Interviewer: A glutamine on one helix of the target, a 13 kDa ribonucleoprotein-associated protein from the Colletotrichum destructivum species complex, takes hydrogen bonds from both chains of this antibody Fv.

The target sequence is MSDTLVAQIPQSFHHESQEVPGQSYPEPKPAALSDDLGNELYELLLLAFDQDQAVEGTTKVYEAVSNGEAELVVCAADVVRDFALDHVPALCESHGVLHVFVPSRYVLGQRCGFDYSISAATITSHEDSDLAAAINELKEKLQENQSRM

The starting Fv is VH: EVQLQESGPSLVKPSQTLSLTCSVTGDSVTRFRLSWIRKFPGNKLEYMGYIDGDGYTEYHPSLKSRISITRDTSKNQYYLQLNSVTTEDTATYYCASLRRDVWGAGTTVTVSS VL: DIVLTQSPATLSVTPGDSVSLSCRASQSVSILLHWYQQKSHESPRLLIKYASQSVSGIPSRFSGSGSGTDFTLSINSVETEDFGMYFCQQSFTLIPTFGGGTKLEIK

Predicted starting complex, target first:
């Protein structure tokens, strides 16, 4: 089954209408997170990095998703001309991995405890994680947020 | 091991531009965030702004109209420019990597006629 | 700007006393709150990161607690080298802010 066709949020596609010839339509936009939900995500990311249960960087995120190790992927919406990052959402869809966008790679880096910007991060799977309940709760909130778009 | 050292004039006249240099050894200016922070008489600290390894800058809103933070990757140096100074800009100026907890020794600048 | 209010402004103690320094944020900063010490004629030094995490090379008598808006730095059995200024700093916003400081001085 091609996972790339079904699991992605609609903002990647304008699938509810046919484009009229000669007429442009708005570019799909990533779903906005509320400030509270975004802050919950950032706090969990910080804790995950502290426990070595997260990786940052487009290459490491791509590898984690490909290997079935990614629990939740976060991408920065303000990254331009990053070929590898452009493919991460589709990879997540094909592997059934939840992914979300945040507005700023600079905020993402800072909230994860880095002194550099990061384009993407993922929380990785660990058998006996102290964070498992928090990860699952946040994933449910994020999925509910995406379905209301 | 990263080391930071500020340099520049100790006295600047009002309305002139304050220019400071932060020299870096032990790593490249392209690999970490450099912050400029000043301490006023009376022990108040103000975060002035930063420059990231990719050259992105962010400035304190109260300074945004007159501050510039730049770098020269070939000299491995950062620069602070503060235009149109007044006596209220008299302070000790630090360059720092906050995440690494590395600070320069600070340089005291007096703005006076 | 997120305002960090430190109290007391000055704390006079005898070596051996245990003390607590307060930092209150004008809005939640999660655990993105850090504590610095600055002695006369020195640069600031990080004591506690992320509200409560220890920093390598810092004596264990320093500890931090809190989250959101209310944070505490505790010094168990103050030593003579501990006198100086203490600042809290938030990294929740891209432009961090510092508290006004607490001066720890000998009684």
């Amino acid at each position: 089954m091609s996972d790339t066709l079904v699991a992605q949020i609609p903002q990647s596609f304008h699938h509810e209408s046919q484009e009229v010839p000669g007429q442009s339509y708005p570019e799909p936009k990533p779903a906005a997170l509320s400030d509270d939900l975004g802050n919950e995500l950032y706090e969990l990311l910080l804790l995950a990095f502290d426990q070595d249960q997260a990786v940052e960087g487009t290459t490491k995120v791509y590898e984690a998703v490909s290997n079935g190790e990614a629990e939740l992927v976060v991408c920065a919406a303000d990254v331009v001309r990053d070929f590898a990052l452009d493919h991460v959402p589709a990879l997540c869809e094909s592997h059934g991995v939840l992914h979300v966008f945040v507005p700023s790679r600079y905020v993402l880096g800072q909230r994860c405890g880095f002194d550099y910007s990061i384009s993407a991060a993922t929380i990785t799977s660990h058998e006996d994680s102290d964070l498992a309940a928090a990860i699952n709760e946040l994933k449910e909130k994020l999925q509910e947020n995406q379905s209301r778009m | 091991e990263v080391q930071l050292q500020e340099s520049g004039p100790s006295l600047v006249k009002p309305s002139q531009t304050l220019s400071l240099t932060c020299s870096v050894t032990g790593d490249s200016v392209t690999r970490f965030r450099l912050s400029w922070i000043r301490k006023f008489p009376g022990n108040k600290l103000e975060y002035m702004g930063y420059i990231d390894g990719d050259g992105y800058t962010e400035y304190h809103p109260s300074l945004k109209s007159r501050i510039s933070i730049t770098r020269d990757t070939s000299k491995n140096q950062y620069y602070l420019q503060l235009n149109s100074v007044t006596t209220e800009d008299t302070a000790t100026y630090y360059c720092a990597s906050l995440r690494r907890d590395v600070w320069g020794a600070g340089t005291t600048v007096t703005v006076s006629s | 700007d997120i305002v960090l209010t430190q109290s007391p402004a000055t704390l006079s103690v005898t070596p051996g006393d245990s003390v607590s320094l307060s930092c209150r944020a004008s809005q939640s900063v999660s655990i993105l709150l850090h504590w610095y010490q600055q002695k006369s004629h020195e640069s600031p030094r990080l004591l506690i990161k992320y509200a409560s995490q220890s920093v390598s090379g810092i004596p264990s008598r320093f500890s931090g607690s809190g989250s959101g808006t209310d944070f505490t730095l505790s010094i168990n059995s103050v030593e003579t080298e501990d006198f100086g200024m203490y600042f809290c700093q938030q990294s929740f916003t891209l432009i961090p802010t510092f508290g006004g400081g607490t001066k720890l001085e000998i009684k």

With each chain numbered sequentially, what does the site look like?

Designer: That glutamine is the target's Q110, held by heavy R33 and the backbones of light S91 and T93. Y106, V107 and R111 share its helix, a loop runs from G113 to S117, and another helical stretch presents N39, E43 and L46. All structures and outcomes here are computed by comparing predicted interfaces, and none is measured.

Interviewer: In CDR-H1, heavy R33 also rests against the target's D115. What does R33K do?

Designer: The variant is predicted to bind more tightly and becomes the parent. Lysine gives up the Q110 bond but stays against D115 and hydrogen-bonds to its backbone. Heavy G53 also bonds to that backbone, heavy R31 meets the target's Y116, and light L32 meets R111. The slimmer side chain probably lets the loop settle closer.

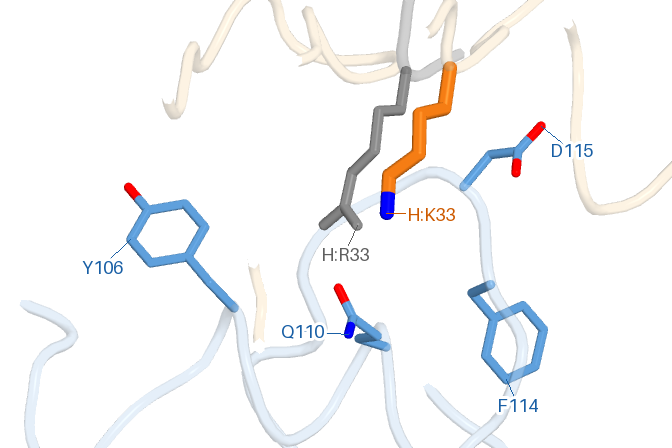
Heavy R33K near target Q110 and D115, with the old side chain gray, the new one orange and target residues blue. Each close-up shows one of several predicted models, with close polar atoms joined by dashes; some don't hold up in repeat predictions, and the text doesn't count them.

Interviewer: Heavy D52, in CDR-H2, only grazes the target's Y106 and D115 to S117. And D52L?

Designer: Predicted binding is far weaker. Leucine lies against Y106, but the new heavy-chain contacts with D115 and Y116 disappear. A larger, greasy side chain seems to disturb the fit of that loop.

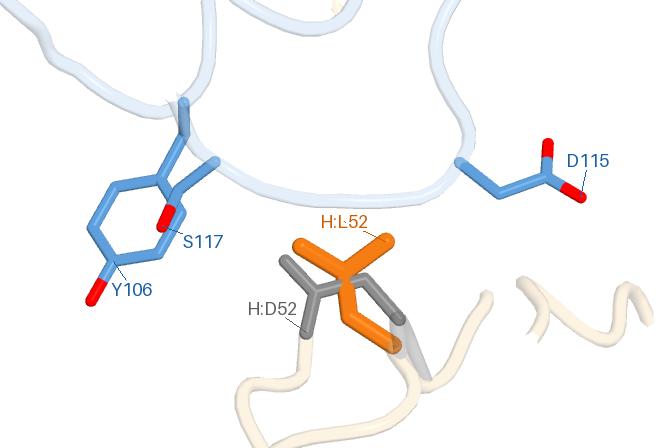
Heavy D52L near target Y106, D115 and S117, with the old binder laid onto the new pose.

Interviewer: Light Q53, in CDR-L2, has no lasting contact with the target. What about Q53N?

Designer: The prediction is essentially unchanged, so the parent stays. The shorter amide finds no steady partner either.

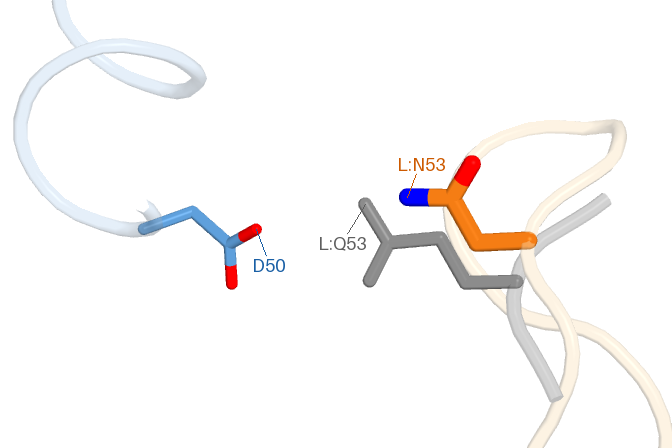
Light Q53N, shown with target D50.

Interviewer: Heavy R99, in CDR-H3, bonds to the target's G113 backbone and leans on D115. Light L94, in CDR-L3, covers Y106, V107 and Q110. How does heavy R99S/light L94V fare?

Designer: It is predicted to bind much more weakly. Serine bonds to D115 instead of G113, valine hardly reaches the helix, and heavy G53 loses its backbone bond. Both side chains are shorter, so lost reach is plausible, though their effects can't be separated.

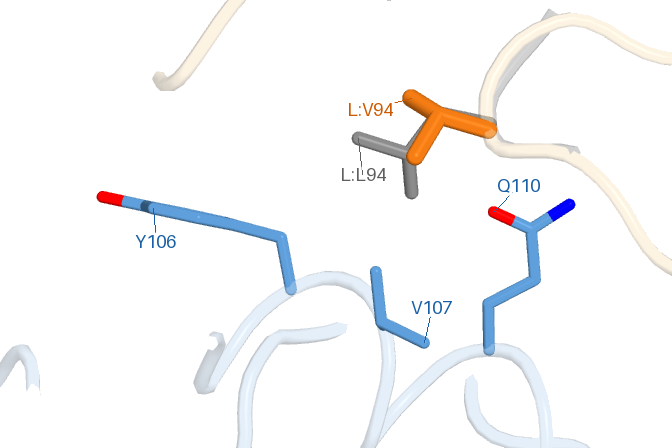
Light L94V beside target Y106, V107 and Q110.

Interviewer: Heavy R100 forms a salt bridge with the target's D115, while light F92 lies against N39 and R111 and bonds to R111 through the backbone. What happens with heavy R100Y/light F92Y?

Designer: This pair is predicted to bind more tightly, and both substitutions carry forward. Light Y92 keeps the old contacts and adds a hydrogen bond to N39, whose amide suits a hydroxyl. Heavy Y100 only brushes D115, and heavy K33 gains a bond to Q110. The new bonds may outweigh the lost salt bridge, but neither substitution can take the credit alone.

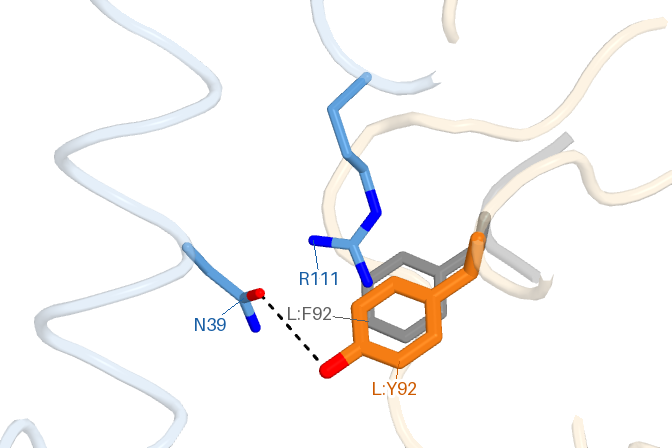
Light F92Y beside target N39 and R111.

Interviewer: Heavy R31 rests on the target's Y116. What comes of R31W?

Designer: The model has it binding more weakly. Tryptophan makes no stable contact, and new hydrogen bonds from heavy D54 to the target's S117 don't compensate. A long, flexible side chain may reach Y116 more easily than a rigid ring.

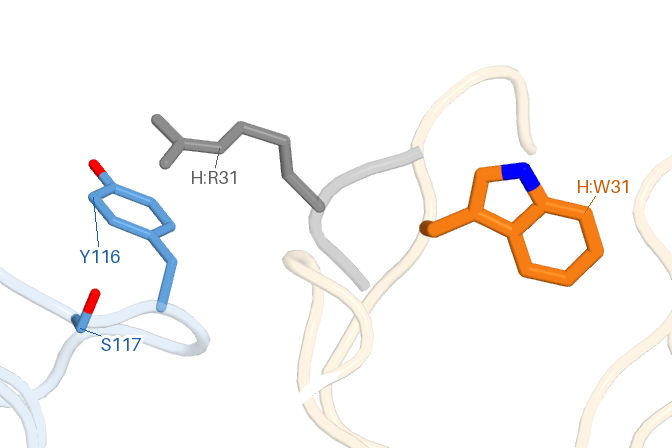
Heavy R31W near target Y116 and S117.

Interviewer: Light T93 holds the target's Q110 through its backbone. Does T93N matter?

Designer: Predicted binding stays about level, and threonine remains. Asparagine makes the same bond, as one might expect when the main chain supplies it.

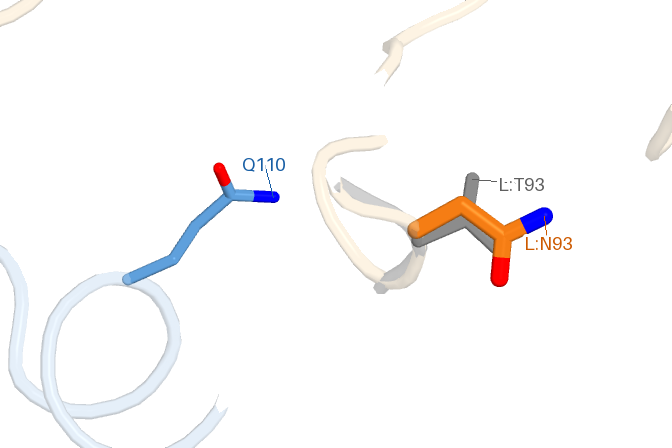
Light T93N beside target Q110.

Interviewer: Heavy R31K/light L94I changes the arginine on the target's Y116 and the leucine on Y106, V107 and Q110. What follows?

Designer: The variant is predicted to bind far more weakly. Lysine still meets Y116, and isoleucine keeps Y106 and V107 while losing Q110. Branching nearer the backbone may fit the helix less well, but such modest contact changes don't explain so large a drop, and either substitution could contribute.

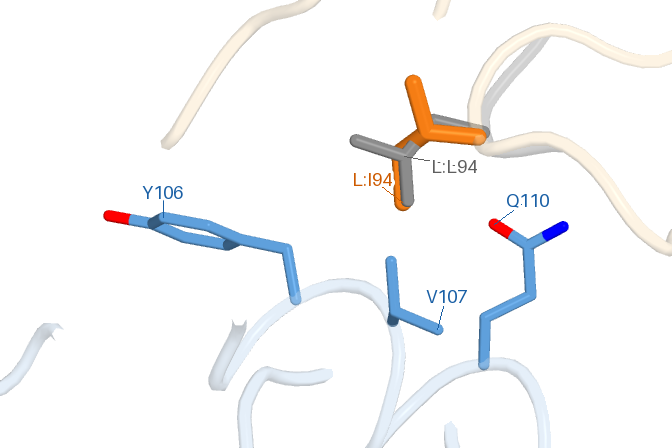
Light L94I beside target Y106, V107 and Q110.

Interviewer: And light L94K alone, on that same patch of helix?

Designer: Much weaker binding is predicted. The pose shifts, lysine merely skims the target's Y106, and heavy K33 loses its bond to Q110. This isolates the position, and suggests that a charged tip is a poor replacement for leucine against an aromatic ring and a valine.

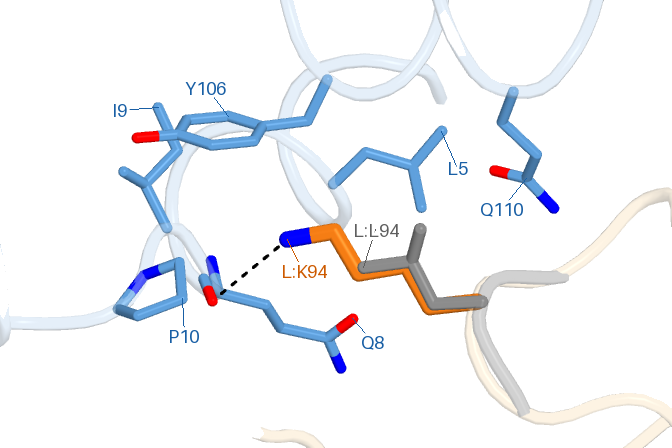
Light L94K with target Y106, Q110 and nearby N-terminal residues, the old binder laid onto the new pose.

Interviewer: Heavy K33 bonds to the target's Q110 and D115, and light S28, in CDR-L1, scarcely meets N39. What about heavy K33H/light S28H?

Designer: It is predicted to bind far more weakly, and the model can't place it with confidence, so there are no reliable contacts to read. Histidine lacks lysine's reach and is mostly uncharged, which might matter near D115, but the light substitution could also be responsible.

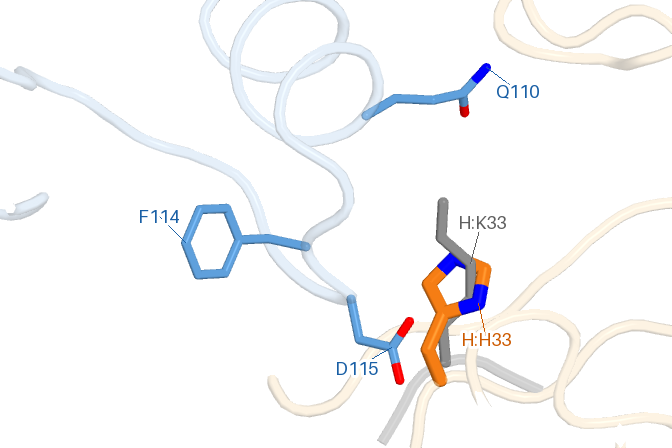
Heavy K33H near target Q110, F114 and D115, with the variant laid onto the parent's pose.

Interviewer: Light Y50, in CDR-L2, sits against the target's L46. What does Y50E give?

Designer: Weaker predicted binding. Glutamate still touches L46, but it brings a negative charge close to the target's D50. Repulsion is the likely cost, perhaps along with the loss of a broad ring against leucine.

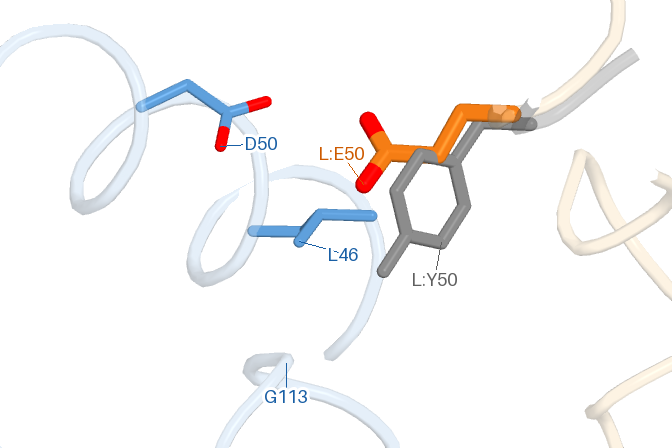
Light Y50E near target L46, D50 and G113.

Interviewer: Light S91 also holds the target's Q110 by its backbone. And S91A?

Designer: The prediction hardly moves, and serine stays. Alanine preserves the backbone bond, so the hydroxyl looks dispensable. The bond from heavy K33 to Q110 drops out with no evident penalty.

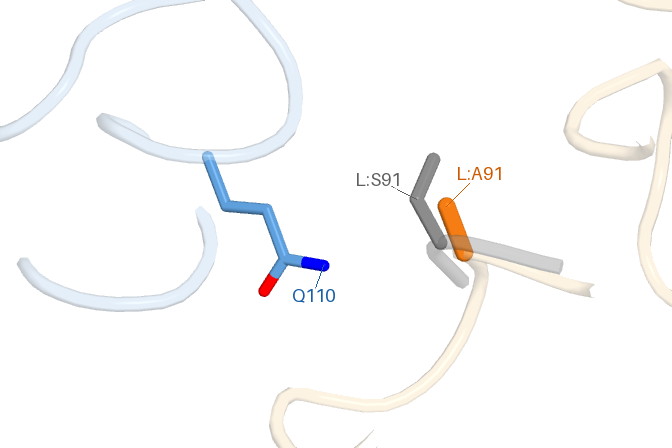
Light S91A beside target Q110.

Interviewer: In this parent, light I31 of CDR-L1 lies against the target's E43. How does I31F do?

Designer: It is expected to bind more weakly. Phenylalanine touches the same E43 and gains nothing. The contacts offer no clear cause, though the ring may be too bulky here.

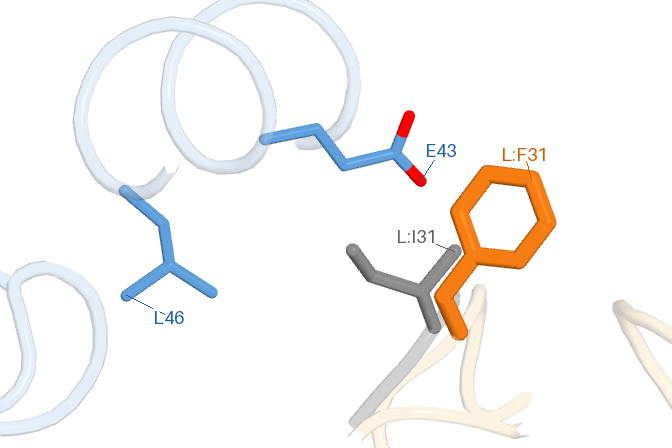
Light I31F near target E43 and L46.

Interviewer: Its neighbour, light L32, rests on the target's R111. What about L32Y?

Designer: That variant is predicted to bind more tightly and takes over as parent. Tyrosine stays against R111 and adds hydrogen bonds to the backbones of the target's Y42 and R111. Its hydroxyl apparently ties the two helical stretches to the antibody in a way leucine cannot.

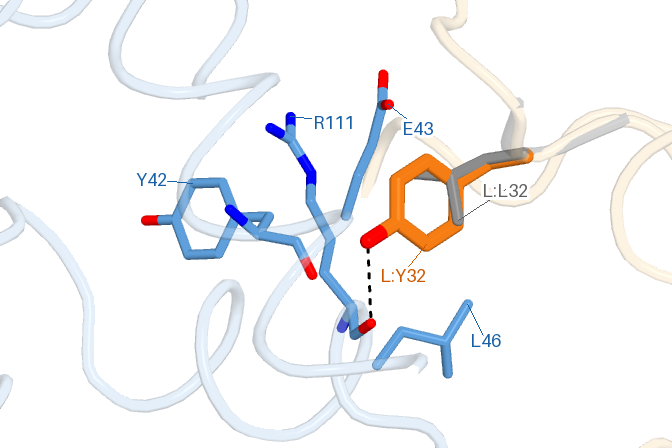
Light L32Y among target Y42, E43, L46 and R111.

Interviewer: What if heavy R31S/light L94P replaces the residues on the target's Y116 and on Y106, V107 and Q110?

Designer: Binding is predicted to weaken. Serine only grazes the loop, proline only grazes Q110, and heavy K33 loses its Q110 bond. Heavy F32 and D54 pick up the target's D115 and S117, but that seems too little to offset shrinking two contact residues together.

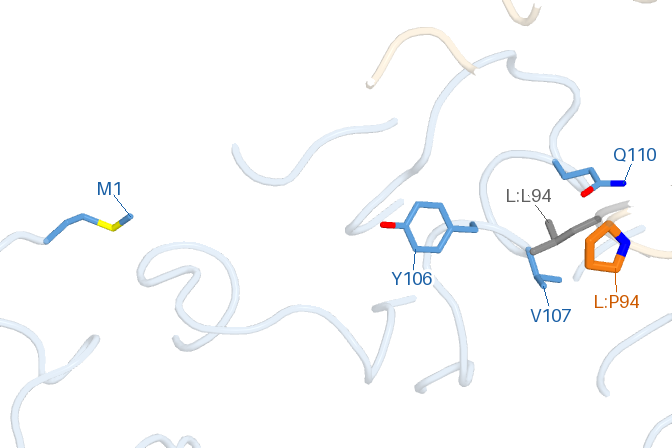
Light L94P with target M1, Y106, V107 and Q110.

Interviewer: In the parent, heavy F32 makes only a glancing contact with the target's D115. And F32M?

Designer: Predicted binding is much the same, so phenylalanine stays. Methionine is just as marginal to the interface, which probably explains the tolerance.

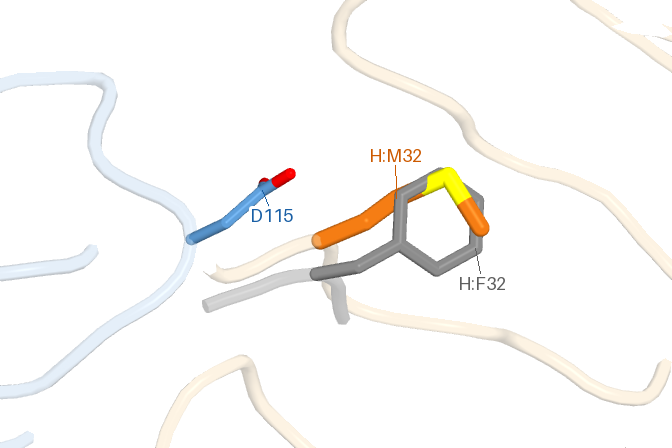
Heavy F32M near target D115.

Interviewer: Light Y32 bonds to the target's Y42 and R111 backbones, and light L94 still covers Y106, V107 and Q110. What does light Y32R/L94N do?

Designer: It is predicted to bind much more weakly. Arginine keeps both bonds, touches L46 and forms a salt bridge with E43, but puts its charge near the target's R111. Asparagine barely reaches V107 and Q110, and light S91 loses its Q110 bond amid other rearrangements. Repulsion, lost hydrophobic packing or both may be at work.

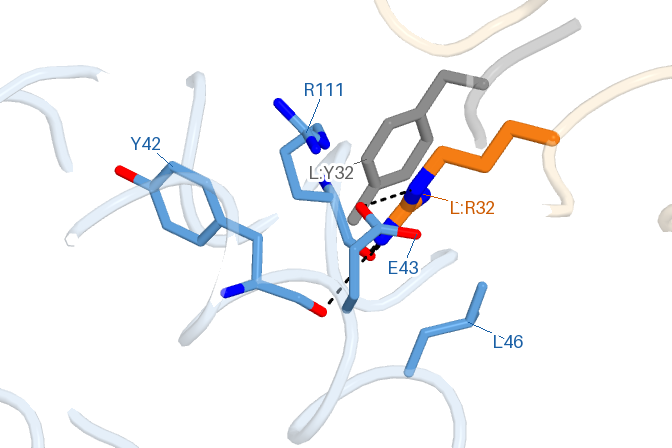
Light Y32R among target Y42, E43, L46 and R111.

Interviewer: Which design comes out best overall?

Designer: The one carrying heavy R33K/R100Y and light L32Y/F92Y. It is predicted to bind far more tightly than the start, with a confidently modelled interface.

Its sequence is VH: EVQLQESGPSLVKPSQTLSLTCSVTGDSVTRFKLSWIRKFPGNKLEYMGYIDGDGYTEYHPSLKSRISITRDTSKNQYYLQLNSVTTEDTATYYCASLRYDVWGAGTTVTVSS VL: DIVLTQSPATLSVTPGDSVSLSCRASQSVSIYLHWYQQKSHESPRLLIKYASQSVSGIPSRFSGSGSGTDFTLSINSVETEDFGMYFCQQSYTLIPTFGGGTKLEIK

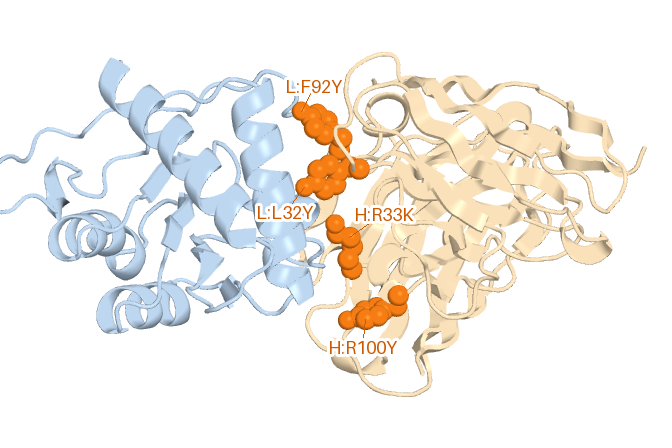
The whole final complex, with the target pale blue, the binder pale orange and side chains that differ from the start as orange spheres.

Interviewer: So what does this target want from a binder?

Designer: On its Q110 helix, the predictions favor backbone hydrogen bonds from light 91 to 93, with some side-chain freedom at 91 and 93, and leucine at light 94. Every variant replacing that leucine is predicted to bind more weakly, though only lysine is tried alone. Around the target's N39, Y42 and R111, they favor rings with hydroxyls: tyrosine at light 32, and at light 92 as part of a pair with heavy Y100. Along the target's G113 to Y116 loop, they favor long, basic side chains, namely lysine at heavy 33 and arginine at heavy 31 and 99, although the evidence for 99 comes from a double substitution. They disfavor leucine in place of heavy D52, large rings at heavy 31 or light 31, and negative charge at light 50, next to the target's D50.